# Designing a minibinder for a carrier domain-containing protein

The target is a carrier domain-containing protein from Lentisphaerota.

Target sequence: MENPTADQVKAWLLEEISAITGTDAKLIDPSHSLSQNGISSMGFVELLIGISREFKIELLNSELSASDVASIDAFAAKIARTGS

Starting minibinder: PRREEYIRLLKELAKNEQVREILEEFVEIAKENGVDEAFAEVGEKMADSGQPVFWDFFLDFLRDFFKEVAEEEEEEEDPNEIIIELLEEILEN

Modelled complex:
Amino acid sequence: MENPTADQVKAWLLEEISAITGTDAKLIDPSHSLSQNGISSMGFVELLIGISREFKIELLNSELSASDVASIDAFAAKIARTGS
Amino acid sequence: PRREEYIRLLKELAKNEQVREILEEFVEIAKENGVDEAFAEVGEKMADSGQPVFWDFFLDFLRDFFKEVAEEEEEEEDPNEIIIELLEEILEN
């Protein structure tokens, strides 16, 4: 996916987190962090690999701040900014 | 099955050169001073890096992996030796 919007990234993240955790995507709270929504350290690594495949973004090569991972919304915005 | 999933994910992460360098340093310290010292020294170094958020997640991932190995190898005398061998195998690819 080229030049994803934050909304497109958010929609993808919600489905991926749902798959990783087994939680209905509608029950995932995007105002909460990955860990508050049930993502473990393994789940985070799975997300990084999935983000690389889906958006062609290597987050390891970018700076992630604490605010970038404070919520799913912030994380989606960071990914969208990095892919543009 | 969980050990194998951790190994698969680590192999994917180890395609990144920076991750490889950190794992190589971890193994070197672990062989000389033990796994606990490797976590302490690598963790301190990564806290001063420009990407402390990612490396906190990565080190938590390694701790969970080592915990899984230690639980599976409860009958073995030295699970740390098994852990070091696993990391070395991952780094060979």

All structures and binding effects here come from computation, with nothing measured in a laboratory.

## The binder's first helix, loops and fourth helix

What follows from changing the binder's E to S at position 5, N to F at position 16 and G to N at position 50? E5 touches target M42, N16 lies against target L60 and hydrogen-bonds to N61, and G50 grazes target E63. Predicted binding hardly moves, so the starting design stays. F16 trades the hydrogen bond for contact with target E58, while binder Q18 bonds to N61, perhaps compensating.

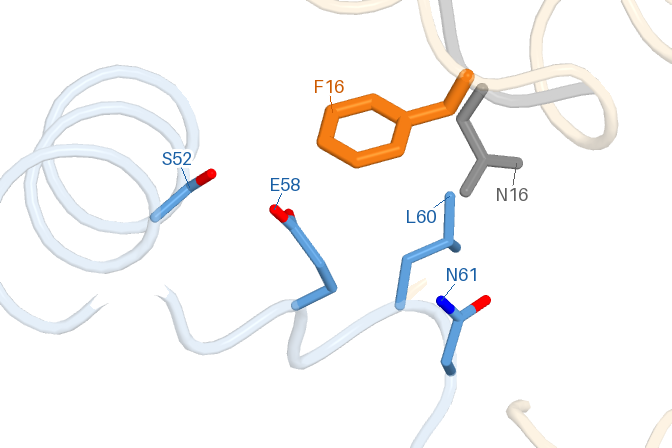
N to F at position 16 beside target S52, E58, L60 and N61, with the old side chain gray, the new one orange and the target blue. These views use one predicted model apiece and draw its polar contacts as dashes; the text follows the consensus of the predictions, so the two can differ.

How does the fourth helix take D to L at position 60 and F to W at position 61? Binder D60 skims target S41, and F61 rests on target S41, M42 and V45. The pair is predicted to impair binding and is dropped. Both replacements keep the same partners, but binder L9 loses target E46, so the larger ring may disturb nearby packing.

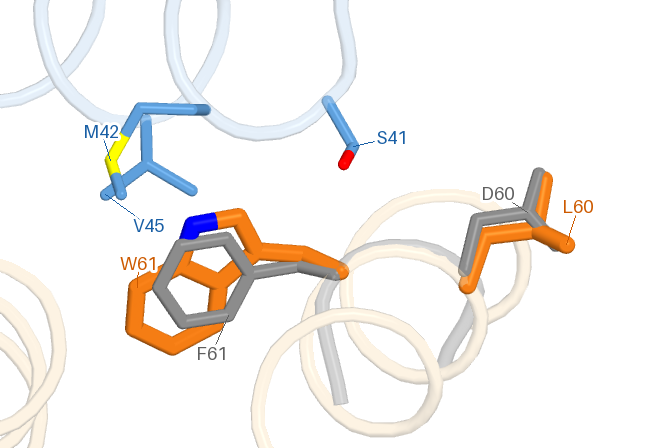
F to W at position 61 and D to L at position 60, with target S41, M42 and V45.

What about Y to V at position 6 with Q to Y at position 51? Binder Y6 covers target M42, while Q51 hydrogen-bonds to the backbone of target L60 and S62. A large predicted loss rules this design out. No reliable bound arrangement emerges; losing either the ring or the amide could be responsible.

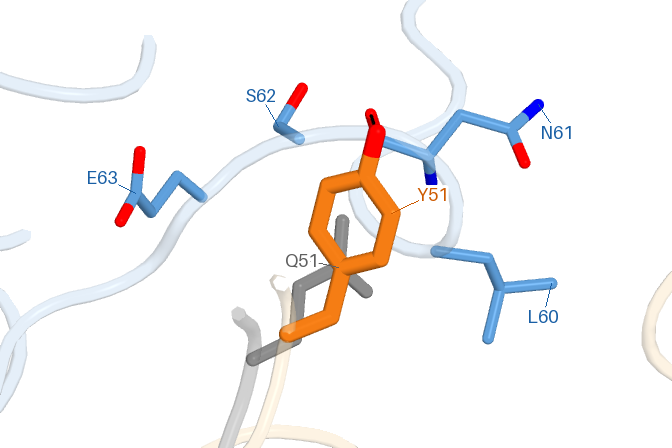
Q to Y at position 51, with target L60, N61, S62 and E63.

## The target helix from S41 to R53

Can the binder take L to N at position 9 and F to Y at position 61? L9 spans target M42, V45, E46 and I49, and F61 meets S41, M42 and V45. Predicted binding is about level, and neither edit is kept. N9 reaches only I49, while Y61 retains the old ring's partners, suggesting that an added hydroxyl fits there.

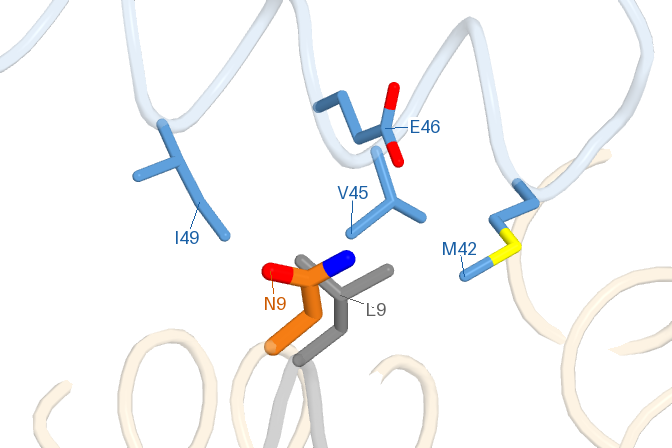
L to N at position 9, with target M42, V45, E46 and I49.

What comes of E to R at position 5 and E to N at position 12? Binder E5 touches target M42 near the similarly charged E46, and E12 leans on target I49. There is no clear predicted change, so the starting design remains. R5 forms a salt bridge with E46 and N12 still meets I49, so this charge pairing may matter little.

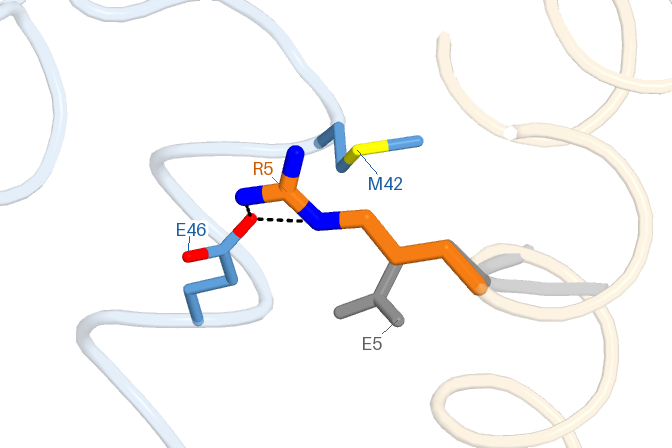
E to R at position 5, with target M42 and E46.

How do G to H at position 50 and F to Q at position 61 fare? Binder G50 only brushes target E63, whereas F61 sits on target S41, M42 and V45. Predicted binding is much weaker, and the pair is discarded. The complex cannot be placed with confidence. Glutamine may suit that largely nonpolar patch poorly, though histidine could also strain the loop.

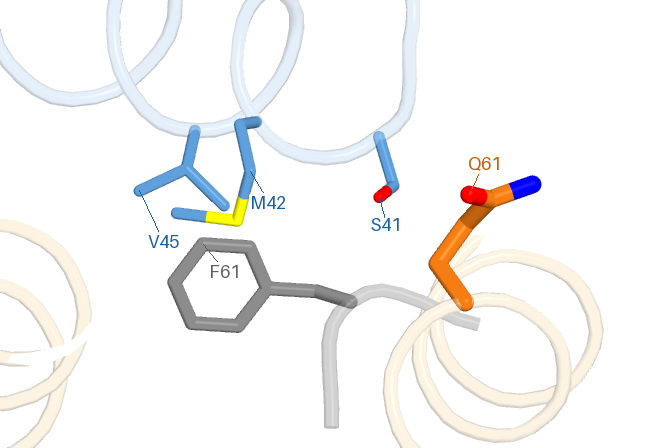
F to Q at position 61, with target S41, M42 and V45.

What happens with E to Q at position 12, N to M at position 16 and F to I at position 61? The old binder residues touch target I49, the L60–N61 pair, and S41, M42 and V45, respectively. The result is a steep predicted loss, and nothing carries forward. Again the placement is uncertain. Isoleucine is nonpolar, so ring shape may matter at 61, but the other edits cloud that inference.

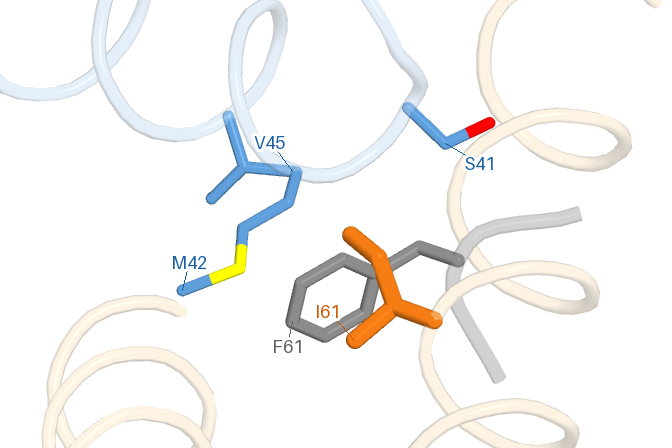
F to I at position 61, with target S41, M42 and V45.

## Target F44 and the loop around L60

What is the effect of L to M at position 13, F to A at position 54 and F to W at position 57? Binder L13 touches target V45, F54 contacts F44, L48 and L60, and F57 meets F44. Together they bring a predicted gain and form the best design so far. M13 extends to target I49 and L60, A54 retains only L60, and W57 adds S41. Binder W55 now hydrogen-bonds to the L60 backbone. Removing one ring may let its neighbors settle closer, though no edit earns the credit alone.

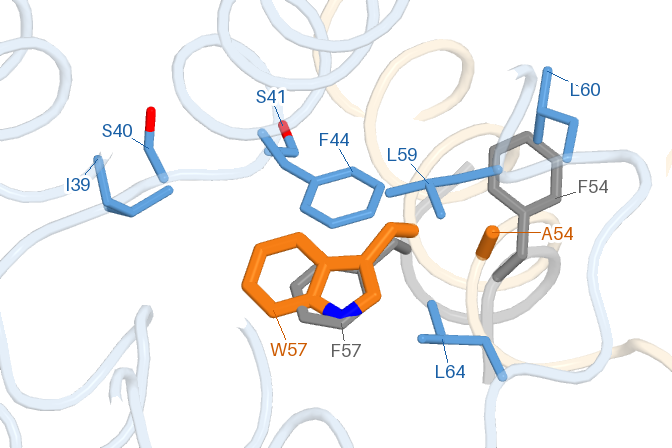
F to A at position 54 and F to W at position 57, with target I39, S41, F44, L59, L60 and L64.

Where do Q to N at position 51 and E to V at position 73 lead? Binder Q51 now touches target S62 and bonds to the backbone of E63 and L64; E73 has no lasting target contact. Predicted binding is stronger, and both edits join the best design so far. N51 hydrogen-bonds to the backbone of target L59, L60 and S62. Since V73 also lacks a steady partner, the shorter amide's fit to this loop is the likelier cause.

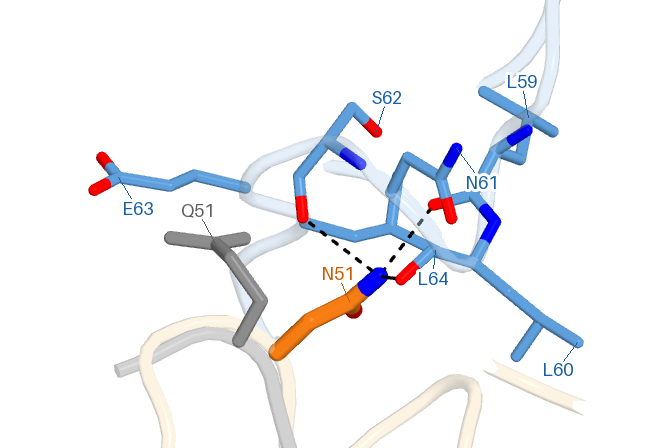
Q to N at position 51, with the target loop from L59 to L64.

How does the first helix respond to E to Y at position 12 and M to E at position 13? Binder E12 touches target I49 and forms a salt bridge with R53, while M13 contacts V45, L48, I49 and L60. Predicted binding is little altered, and the edits are left behind. E13 keeps only V45, but Y12 lies against I49 and R53 and binder V19 regains L60, possibly offsetting the lost packing.

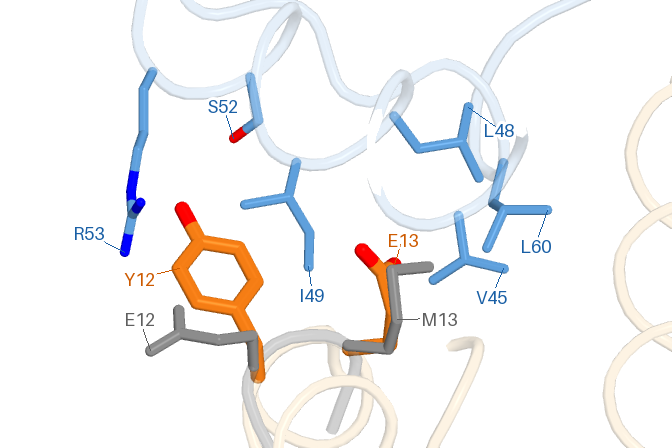
M to E at position 13 and E to Y at position 12, with target V45, L48, I49, R53 and L60.

What results from L to Q at position 9, N to D at position 51 and V to I at position 53? Binder L9 touches target M42, E46 and I49, N51 bonds to the target loop's backbone, and V53 meets A66 and V69. These edits are predicted to impair binding severely and are set aside. Q9 hydrogen-bonds to E46 and I53 swaps A66 for L64, but D51 loses the backbone bonds. Aspartate cannot donate hydrogen bonds as asparagine does, a plausible cause.

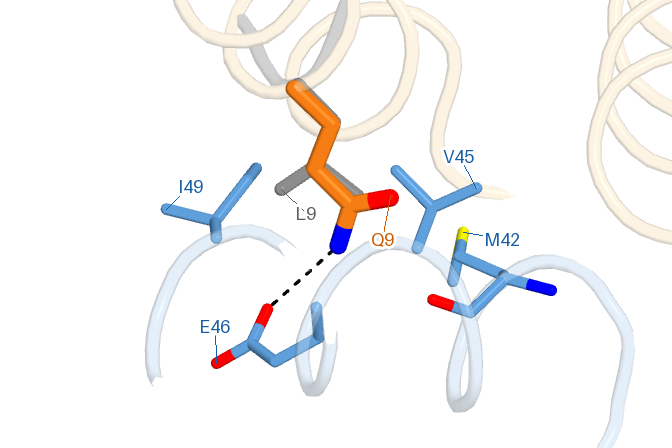
L to Q at position 9, with target M42, V45, E46 and I49.

And N to E at position 16 with A to K at position 54? Binder N16 hydrogen-bonds to target N61, and A54 touches target F44. Predicted binding falls sharply, so neither stays. E16 sits near the like charge of target E58, while K54 reaches L60 and L64, bonding to the L60 backbone. Binder M13 loses target L48 and I49. Both repulsion and crowding could contribute.

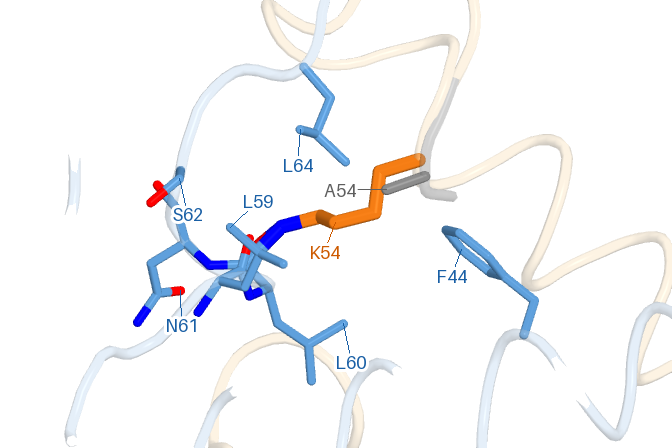
A to K at position 54, with target F44, L59, L60 and L64.

What do N to V at position 51 and F to Y at position 58 do? Binder N51 bonds to the backbone of target L59, L60 and S62, and F58 grazes target V45. The predicted loss is large, and the design is dropped. Neither replacement holds a steady contact. Valine's side chain cannot hydrogen-bond, and the tyrosine hydroxyl may also fit poorly.

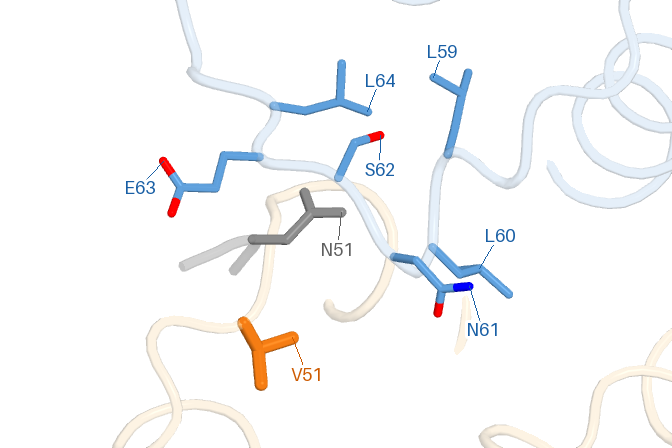
N to V at position 51, with the target loop from L59 to L64.

How does the binder fare with E to D at position 5, A to M at position 54 and F to L at position 61? E5 touches target M42, A54 meets F44, and F61 covers S41, M42 and V45. Predicted binding is far weaker, leaving the best design so far unchanged. D5 and L61 keep those partners, and M54 spreads onto target L48, L59, L60 and L64. Yet binder M13 loses L48 and I49, as it did with K54, so bulk at 54 may displace it. The missing ring at 61 is another suspect.

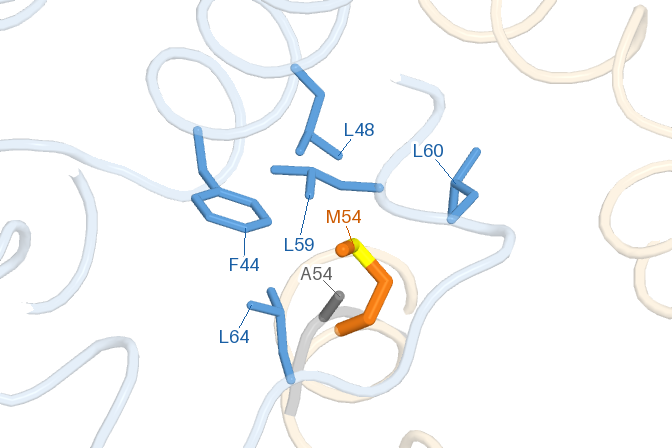
A to M at position 54, with target F44, L48, L59, L60 and L64.

What follows R to H at position 2, F to D at position 58 and D to A at position 60? These binder residues only skim target M42, V45 and S41, respectively. A heavy predicted loss means none is kept. H2 settles on M42, D58 and A60 make only glancing contacts, and binder M13 loses target L48, I49 and L60. F58 may support the surrounding nonpolar packing in a way a charged residue cannot.

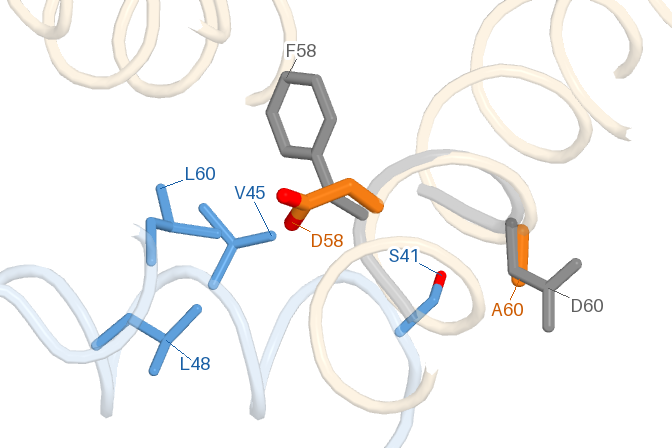
F to D at position 58 and D to A at position 60, with target S41, V45, L48 and L60.

What about V to L at position 19 and N to Y at position 51? Binder V19 brushes target L60, and N51 bonds to the backbone around it. The pair is predicted to impair binding greatly and is discarded. L19 finds no steady partner. Y51 lies against target N61, S62 and E63 without the backbone bonds, which its packing apparently cannot replace.

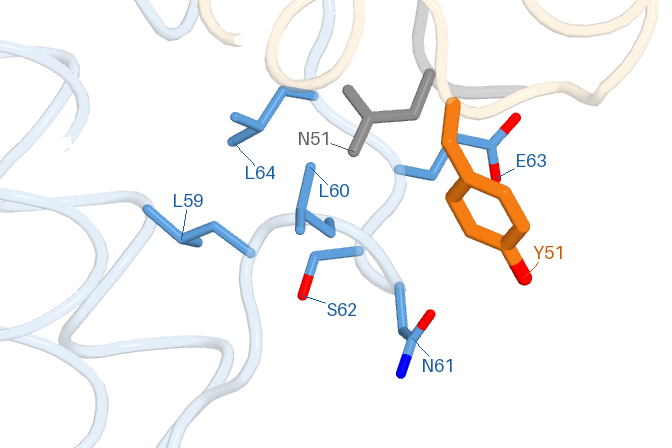
N to Y at position 51, with the target loop from L59 to L64.

How do E to Y at position 5 and N to M at position 51 compare? Binder E5 sits on target M42 near E46, while N51 bonds to target L59, L60 and S62. Predicted binding is weaker, so both are dropped. Y5 gains a hydrogen bond to E46, but M51 merely rests on N61. The missing backbone bonds are again the likely cost.

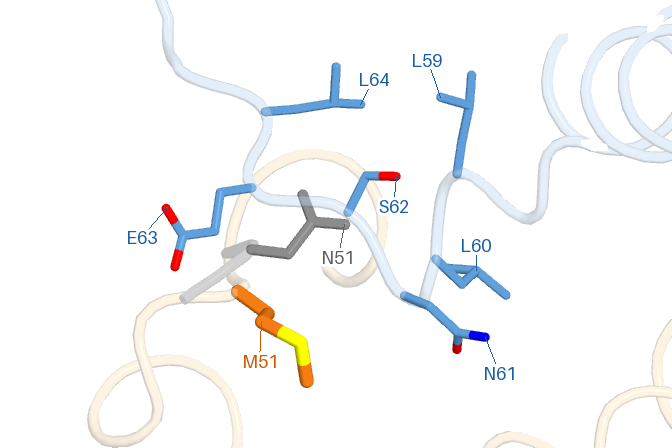
N to M at position 51, with the target loop from L59 to L64.

## Target V45, E58 and their neighbors

What comes of L to M at position 9 and N to Q at position 16? Binder L9 contacts target M42, E46 and I49, and N16 hydrogen-bonds to target N61. The pair is predicted to improve binding and enters the best design so far. M9 adds V45, and Q16 moves against E58. Binder G50 gains a backbone-to-backbone hydrogen bond with target L64, though N51 loses its bond to L60. Flexible methionine may fit the target helix better, but the two edits cannot be separated.

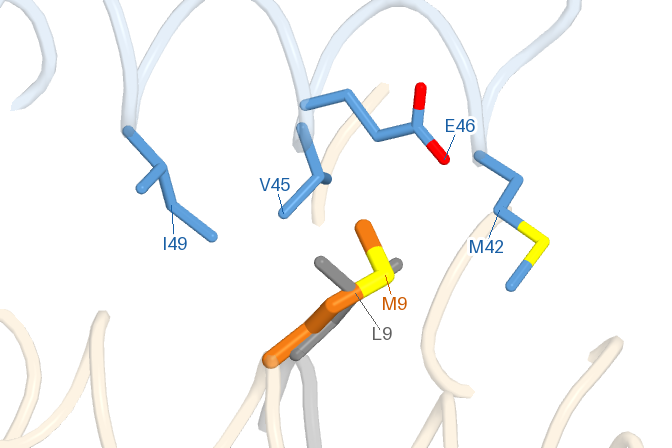
L to M at position 9, with target M42, V45, E46 and I49.

What is the effect of V to A at position 19 and D to E at position 64? Binder V19 now rests on target L60, and D64 hydrogen-bonds to target S41. Predicted binding holds roughly steady, and neither edit is adopted. Both contacts fade while binder E17 gains a backbone hydrogen bond to target E58, so the old contacts may be dispensable or compensated.

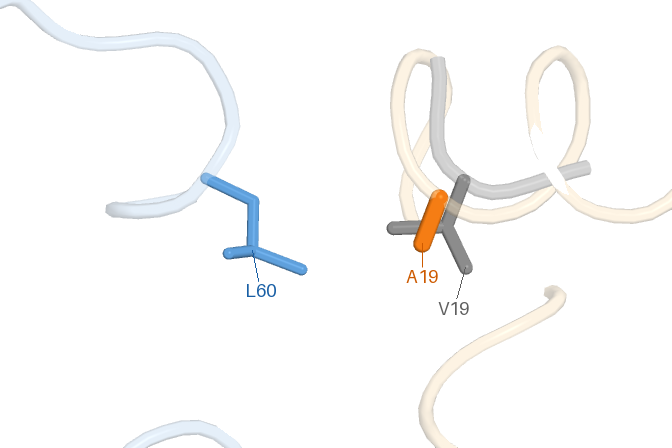
V to A at position 19, with target L60.

## The whole interface

The best design overall carries M9, M13, Q16, N51, A54, W57 and V73. Its predicted binding is far stronger than the starting design's, and its modelled interface is confident.

Final sequence: PRREEYIRMLKEMAKQEQVREILEEFVEIAKENGVDEAFAEVGEKMADSGNPVAWDWFLDFLRDFFKEVAEEVEEEEDPNEIIIELLEEILEN

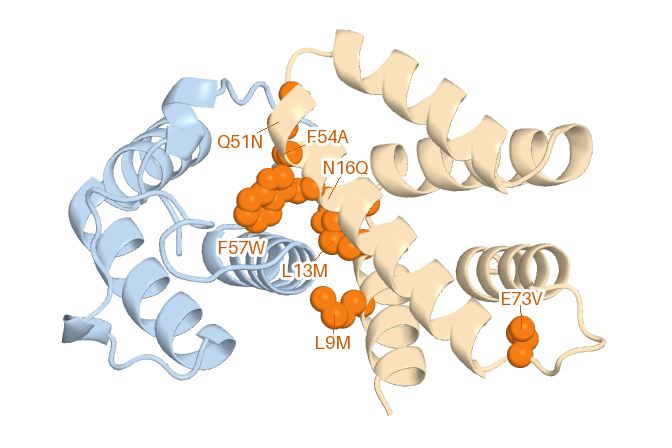
The final complex, with the target pale blue, the binder pale orange and side chains that differ from the start as orange spheres.

The predictions favor nonpolar cover for target M42, F44, V45, L48, I49 and L60. Methionines at binder positions 9 and 13 supply much of it, though polar residues are sometimes tolerated there. They also favor F or Y at 61, F at 58, and a small residue at 54 paired with W57, which reaches target L34, S35, I39 and F44. The target loop from L59 to L64 appears to want backbone hydrogen bonds, best supplied by asparagine at binder position 51 with help from G50 and W55.

The predictions argue against D, V, Y or M at binder position 51, K or M at 54, non-aromatic residues at 61, replacing F58, and a negative charge at 16 beside target E58. Each was tried alongside other edits, so these warnings remain inferences.